# Changing an antibody Fv against an ArnR1-like protein

The target is the ArnR1-like winged helix-turn-helix domain-containing protein of a Desulfurococcaceae archaeon.

Target sequence: MMKRCIHDVVYDILLSITNAGRPLKSRVCLASNLPLDRCERLLKVMEEYGLIYSRIIEGRRVYVLTERGYQYMGIYESLRDIFPLHYKPT

Starting Fv, numbered sequentially along each chain: VH: QVQLQQSGADLVRPGASVKLSCTASGFTFTYYFMHWVKQRPEQGLEWIGRIDPGTGDTKYAPKFQDKATLTADTSSNTAYLQLSSLTSEDTAVYYCGREYGAVSWGQGTTLTVSS VL: DIVMTQSQKLMSTSVGDRVSITCKASQIIDSNVAWYQQKPGQSPKPLIYLASTRDTGVPDRFTGSGSGTDFTLTINNVQSDDLADYFCLQLLEDPLTFGAGTKLELK

Predicted structure:
């Protein structure tokens, strides 16, 4: 079984943002199964590339999906349907 | 293709209530905040509120707290704006919108409140 | 509430010109600004989000810049079809708040 590649991790983060009622950094990173430092660096890169952005809701910063983030999820899902690979969480 | 189809123009009497609809297609409805705004001639856009269709959570501008009720039906991918105790001040075009980094608006619903 | 100020209500221009429309936030909003075009009788059309990202299908003569509090929409090589109202929107915090708009017209 292959380890998660970067696109698997990005997809898992995007999915956790869409499933969380309040996608705080701590909740997203916990759900991603990444060490916190690695998750924080990846979230920053994802913001820089416009897959996600932040809003302030009730005094707390939460992550929000962009159109590009949605497109990324759709492309990932299409690739998975064509060539279904299985990976193990690390 | 992302689309927001709003309900048609409505003419109502003062004191009544109305429920405006906004049906979404081309995206996953529960992933995005849905917003409602009011626009009157020679006035800018006024934010009414938003709803998270996935949780039902809402937020309203104070001006609309006792005027507007936002709901969403995930089985029909439809957001609703209910306006109560209508007066002539409620005559406006109402837009629903999907937030994705901007807000993409539907075609608008013209509401006319006349005595 | 975050106030979005567009200092110019009206700008006159000619086809082929470069026009810059500004928007100033009353507090730091990072890059959480969007720009819209609205023509009479139409819904607002998004042009730019996150300060500088063009929305799908928007010509590259529209560019957005700025971060923090000061934002600019630049229209290069203005076309007659670009004559419209332009306004900004902040999306950092509820309530969402809009600039009052800048009307672009021909000389």
């Amino acid at each position: 079984m292959m380890k998660r590649c970067i696109h698997d991790v990005v997809y898992d983060i995007l999915l956790s943002i869409t499933n969380a009622g309040r996608p705080l950094k701590s909740r997203v990173c916990l759900a991603s199964n990444l060490p916190l430092d690695r998750c924080e660096r990846l979230l920053k890169v994802m913001e820089e590339y416009g897959l996600i952005y932040s809003r302030i809701i009730e005094g707390r910063r939460v992550y929000v999906l962009t159109e590009r983030g949605y497109q990324y999820m759709g492309i990932y899902e299409s690739l998975r349907d064509i060539f279904p690979l299985h990976y193990k969480p690390t | 293709q992302v689309q927001l189809q709003q309900s048609g123009a409505d003419l109502v009497r003062p004191g009544a209530s109305v429920k405006l609809s906004c049906t979404a297609s081309g995206f996953t409805f529960t992933y995005y905040f849905m917003h409602w705004v009011k626009q009157r001639p020679e006035q800018g856009l006024e934010w009414i509120g938003r709803i998270d269709p996935g949780t039902g959570d809402t937020k309203y501008a104070p001006k609309f707290q006792d005027k507007a009720t936002l709901t969403a039906d995930t089985s029909s991918n439809t957001a609703y704006l209910q306006l109560s105790s209508l007066t002539s001040e409620d005559t406006a075009v109402y837009y629903c919108g999907r937030e994705y980094g901007a807000v993409s608006w539907g075609q608008g619903t013209t509401l006319t409140v006349s005595s | 509430d975050i106030v979005m100020t567009q200092s110019q209500k009206l700008m006159s221009t000619s086809v082929g010109d470069r026009v810059s429309i500004t928007c100033k936030a009353s507090q730091i909003i990072d890059s959480n600004v969007a720009w819209y075009q609205q023509k009479p009788g139409q819904s607002p059309k998004p042009l730019i989000y996150l300060a500088s990202t063009r929305d799908t299908g928007v010509p590259d003569r529209f560019t957005g810049s700025g971060s923090g509090t000061d934002f600019t929409l630049t229209i290069n090589n203005v076309q007659s079809d670009d004559l419209a109202d332009y306004f900004c929107l902040q999306l950092l915090e509820d309530p969402l708040t809009f600039g009052a708009g800048t009307k672009l017209e021909l000389k």

All structures and binding outcomes here are computed predictions, not experimental measurements.

## Step 1: VH glutamate 99 to aspartate, VL glutamate 93 to glutamine

Together, these changes are predicted to be harmful. VH Asp99 keeps the salt bridge to target Arg55, but the shorter side chain no longer rests against that arginine, and the pose shifts. VL Gln93 lies against target Ile56, as the glutamate does. Lost reach may be the cause, though this step cannot separate the changes.

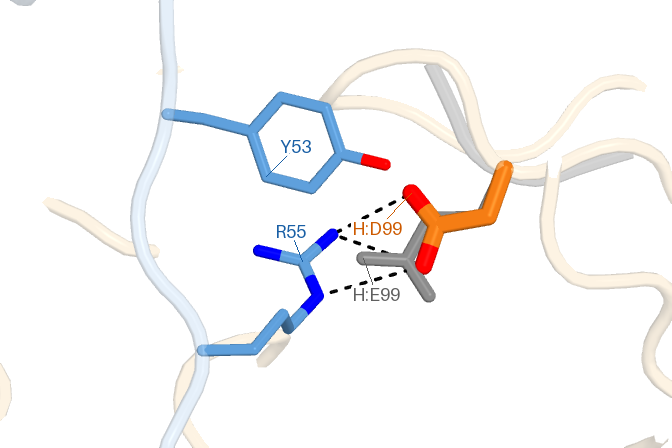
VH glutamate 99 (gray, overlaid on the new pose) to aspartate (orange), with target Tyr53 and Arg55 (blue). In every panel, a dashed line is a polar contact in that particular model; the text follows the consensus of the predictions, so the two can differ.

## Step 2: VH tyrosine 31 to tryptophan

The larger ring is predicted to be harmless but no better, so the parent sequence stays. Like the tyrosine, it covers target Thr18, Leu65 and Tyr70. Target Arg22 gains contacts with VH Trp31, Phe33 and Asp52, while VH Thr28 loses target Tyr70. Gains and losses may cancel.

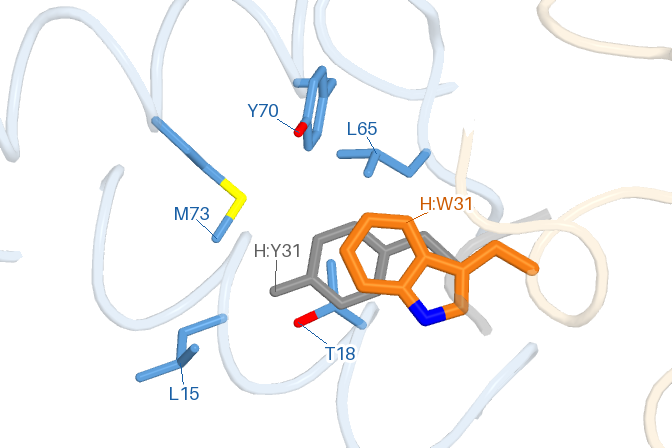
VH tyrosine 31 to tryptophan, near target Thr18, Leu65 and Tyr70.

## Step 3: VH glutamate 99 to leucine, VL leucine 91 to glutamine

This variant is far less likely to bind, by the model, and has no reliable pose. In the parent sequence, VH Glu99 hydrogen-bonds to target Tyr53 and pairs with target Arg55, which a leucine side chain cannot do. VL Leu91 makes a backbone hydrogen bond to the same arginine, so either change could disturb this site.

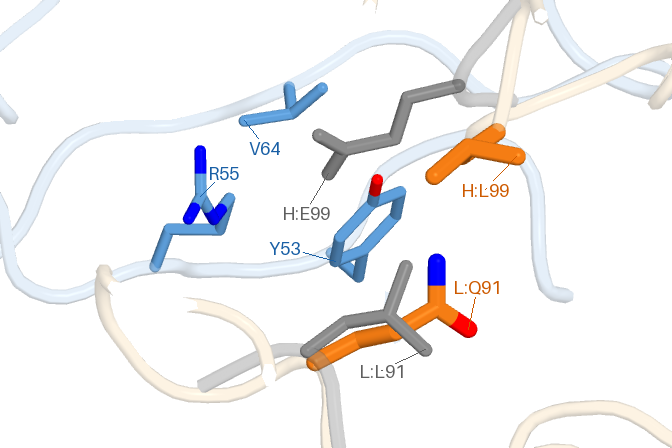
VH glutamate 99 to leucine and VL leucine 91 to glutamine, overlaid on the parent pose by target Tyr53, Arg55 and Val64.

## Step 4: VH tyrosine 31 to asparagine, VH glycine 101 to alanine

The pair is predicted to be helpful, and both changes enter the parent sequence. VH Asn31 keeps contact with target Tyr70 but gives up Thr18 and Leu65. VH Ala101 leans on target Tyr53, replacing the glycine's backbone hydrogen bond. VH Phe33 and Asp52 engage target Arg22, but they also do so in steps 1 and 2, so the contacts do not fully explain the gain.

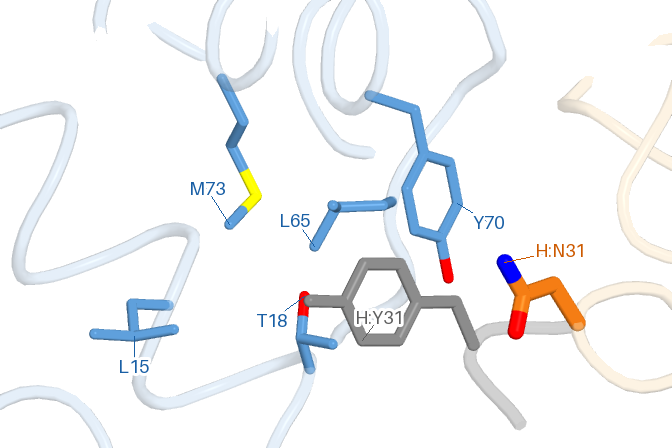
VH tyrosine 31 to asparagine, near target Thr18, Leu65 and Tyr70.

## Step 5: VH tyrosine 32 to asparagine, VL leucine 92 to asparagine

By the model, this variant is about as likely to bind as the parent sequence, and it is not kept. VH Asn32 loses the tyrosine's contacts with target Glu67 and Tyr70. VL Asn92 trades packing against target Arg55 and Ile56 for a hydrogen bond to Arg61, which may compensate. Its backbone bond to target Ile56 survives.

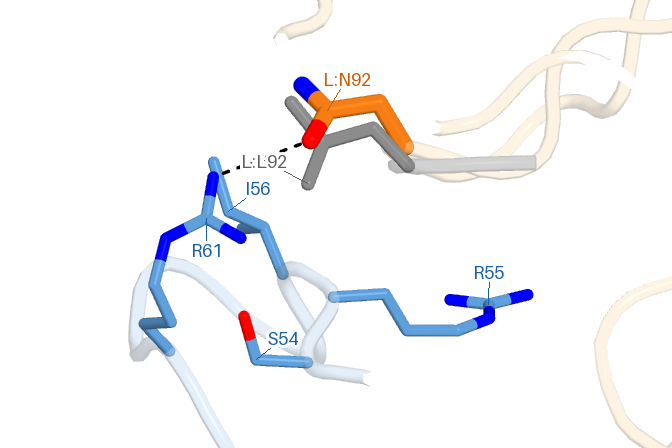
VL leucine 92 to asparagine, with target Arg55, Ile56 and Arg61.

## Step 6: VL leucine 91 to glutamate

This change is predicted to be very harmful, leaving the Fv's placement uncertain. The leucine's hydrogen bond to target Arg55 uses the backbone, which glutamate also offers, so that contact does not explain the loss. A charge may be poorly accommodated where a hydrophobic side chain supports the loop.

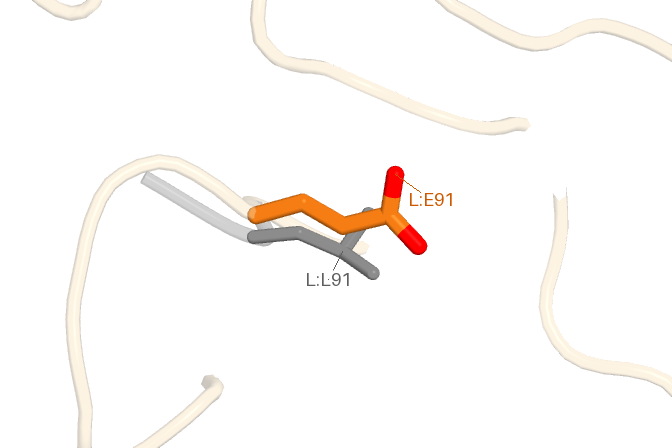
VL leucine 91 to glutamate, overlaid on the parent pose.

## Step 7: VL glutamate 93 to glutamine

Alone, this change is predicted to be harmless, though it is not carried forward. The glutamate rests on target Ile56 without forming a salt bridge, and the glutamine only grazes target Arg55 and Ile56. The charge seems dispensable, which points to VH Asp99 as the likelier problem in step 1.

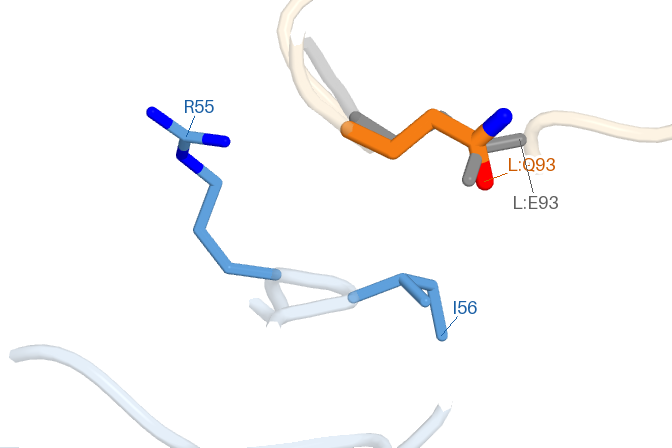
VL glutamate 93 to glutamine, beside target Arg55 and Ile56.

## Step 8: VL threonine 53 to arginine

With arginine, the Fv is more likely to bind, by the model, and it becomes the parent sequence. The threonine, in CDR-L2, contacts only target Arg68. The longer arginine hydrogen-bonds to the backbone of target Glu48 and lies against target Tyr49. These gains apparently outweigh the nearby positive charge of target Arg68 and the loss of VL Leu50's packing.

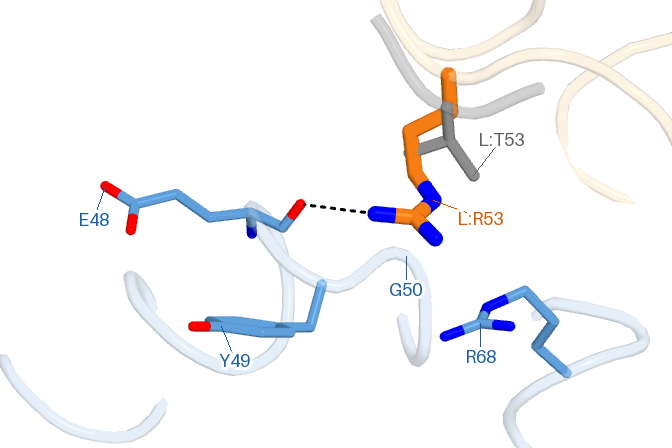
VL threonine 53 to arginine, with target Glu48, Tyr49, Gly50 and Arg68.

## Step 9: VL aspartate 94 to glycine

Glycine here is predicted to be strongly harmful, and no dependable pose emerges. The aspartate forms a salt bridge from CDR-L3 to target Arg55. Glycine removes that charge and may also loosen the loop.

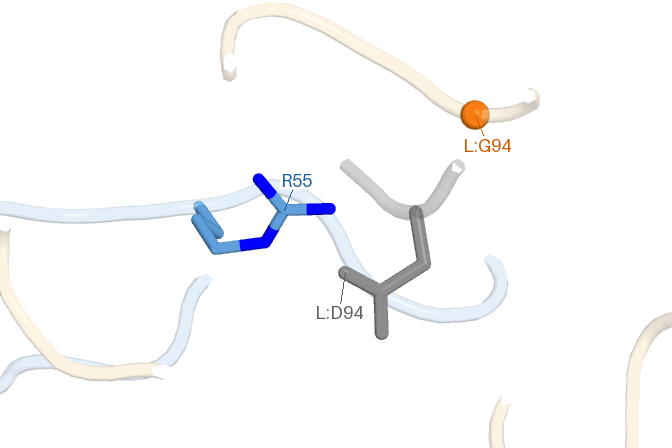
VL aspartate 94 to glycine, beside target Arg55.

## Step 10: VL tyrosine 49 to serine

This framework change is predicted to be harmless, with no gain to carry forward. The tyrosine only brushes target Arg68, and the serine makes no lasting target contact. The ring appears to contribute little.

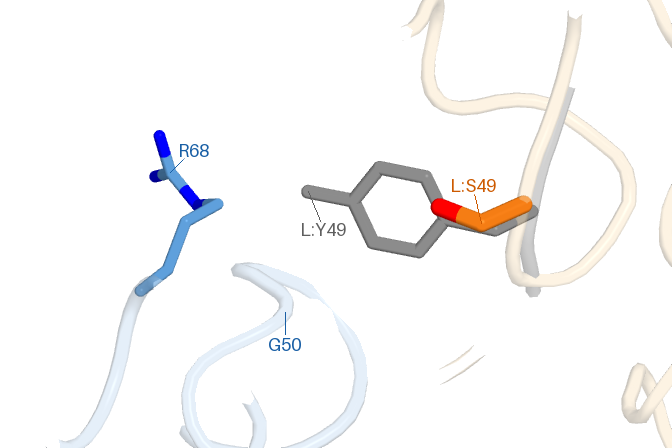
VL tyrosine 49 to serine, near target Gly50 and Arg68.

## Step 11: VH glutamate 99 to glycine

By the model, the variant is far less likely to bind and cannot be placed reliably. Glycine has no side chain to bond with target Tyr53 or pair with target Arg55. Together with steps 1 and 3, this suggests that the position needs both glutamate's charge and its length.

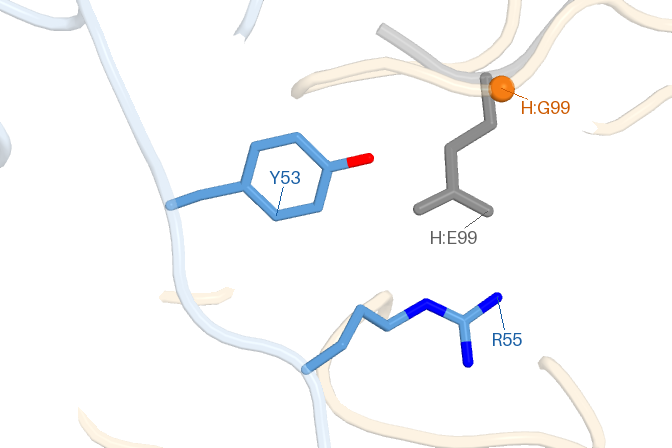
VH glutamate 99 to glycine, overlaid on the parent pose by target Tyr53 and Arg55.

## Step 12: VL aspartate 30 to glutamate, VL asparagine 32 to glutamate

These CDR-L1 changes are predicted to be very harmful, and the pose becomes uncertain. In the parent sequence, VL Asp30 pairs with target Arg61, and VL Asn32 hydrogen-bonds to the backbone of target Ser54. Longer side chains may fit poorly, and glutamate cannot donate a hydrogen bond as asparagine can. Either change could be responsible.

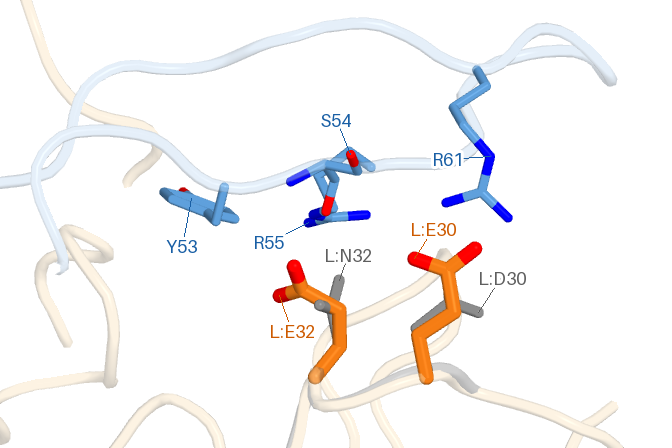
VL aspartate 30 and asparagine 32 to glutamate, overlaid on the parent pose near target Ser54 and Arg61.

## Step 13: VH tyrosine 100 to valine, VL aspartate 94 to leucine

This pair makes the Fv much less likely to bind, by the model, with no trustworthy pose. VH Tyr100 has only glancing contacts in the parent sequence, including target Tyr53 and Glu67, whereas VL Asp94 pairs with target Arg55. Given step 9, losing that salt bridge may suffice, although the valine could add to the damage.

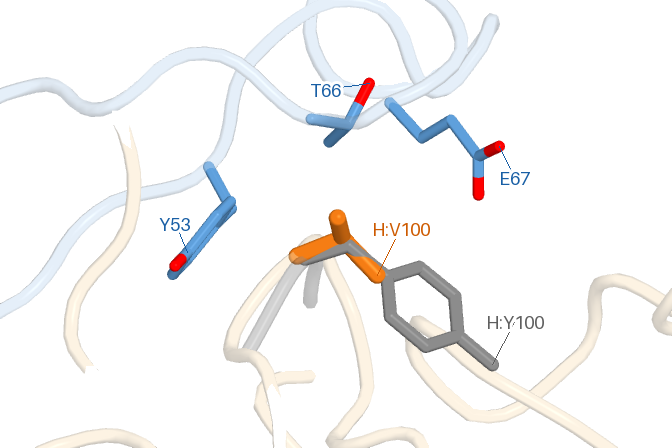
VH tyrosine 100 to valine, overlaid on the parent pose near target Tyr53, Thr66 and Glu67.

## Step 14: VL tyrosine 49 to glutamate, VL leucine 92 to glycine

The combination is predicted to be strongly harmful. VL Gly92 keeps the backbone bond to target Ile56 but loses the packing against Arg55 and Ile56. VL Glu49 loses the faint contact with target Arg68. Similar losses are tolerated in steps 5 and 10, so glycine's flexibility or the added charge may be the cause.

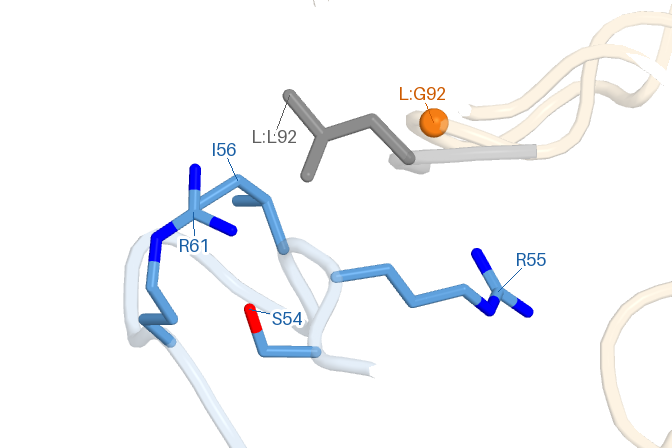
VL leucine 92 to glycine, with target Arg55, Ile56 and Arg61.

## Step 15: VH alanine 101 to glycine

Restoring glycine is predicted to be helpful, and the change is kept. The alanine's packing against target Tyr53 fades to a light touch, but VL Leu50 now meets that ring. VH Tyr100 regains its backbone bond with target Glu67, and VL Arg53 adds a bond to the backbone of target Tyr49. Removing the methyl group may let the loops settle. This also suggests that VH Asn31 supplies the gain in step 4, although the background now differs.

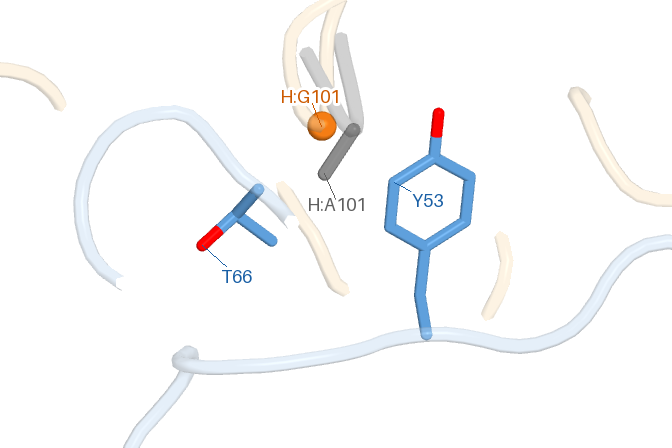
VH alanine 101 to glycine, beside target Tyr53 and Thr66.

## The resulting design

The best design carries VH tyrosine 31 to asparagine and VL threonine 53 to arginine. By the model, it is far more likely to bind than the starting Fv, and its interface is confidently predicted.

Final sequence: VH: QVQLQQSGADLVRPGASVKLSCTASGFTFTNYFMHWVKQRPEQGLEWIGRIDPGTGDTKYAPKFQDKATLTADTSSNTAYLQLSSLTSEDTAVYYCGREYGAVSWGQGTTLTVSS VL: DIVMTQSQKLMSTSVGDRVSITCKASQIIDSNVAWYQQKPGQSPKPLIYLASRRDTGVPDRFTGSGSGTDFTLTINNVQSDDLADYFCLQLLEDPLTFGAGTKLELK

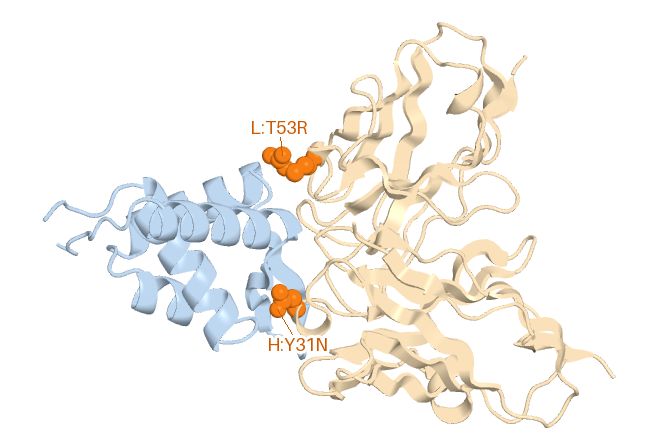
The final complex, with the target pale blue, the Fv pale orange and the changed side chains as orange spheres.

## What this target wants from a binder

The predictions favor surrounding target Arg55 with two acids, VH Glu99 and VL Asp94, and an aromatic ring, VH Phe33. Nearby, they favor leucine at VL 91, a backbone bond from VL 92 to target Ile56, and keeping VL Asp30 and Asn32 opposite target Arg61 and Ser54.

Around this core, they favor a long hydrogen-bond donor, arginine, at VL 53, together with glycine at VH 101 and probably a small polar residue at VH 31. Salt bridges from VH Asp52 and Arg98 to target Arg22 and Glu67 complete the modelled interface, though neither is tested directly. Glutamine at VL 93 and serine at VL 49 are tolerated.

The predictions argue against removing either acid at target Arg55 or placing glutamate at VL 91. Paired changes also caution, less conclusively, against shortening VH Glu99, glycine at VL 92, and glutamate at VL 30, 32 or 49.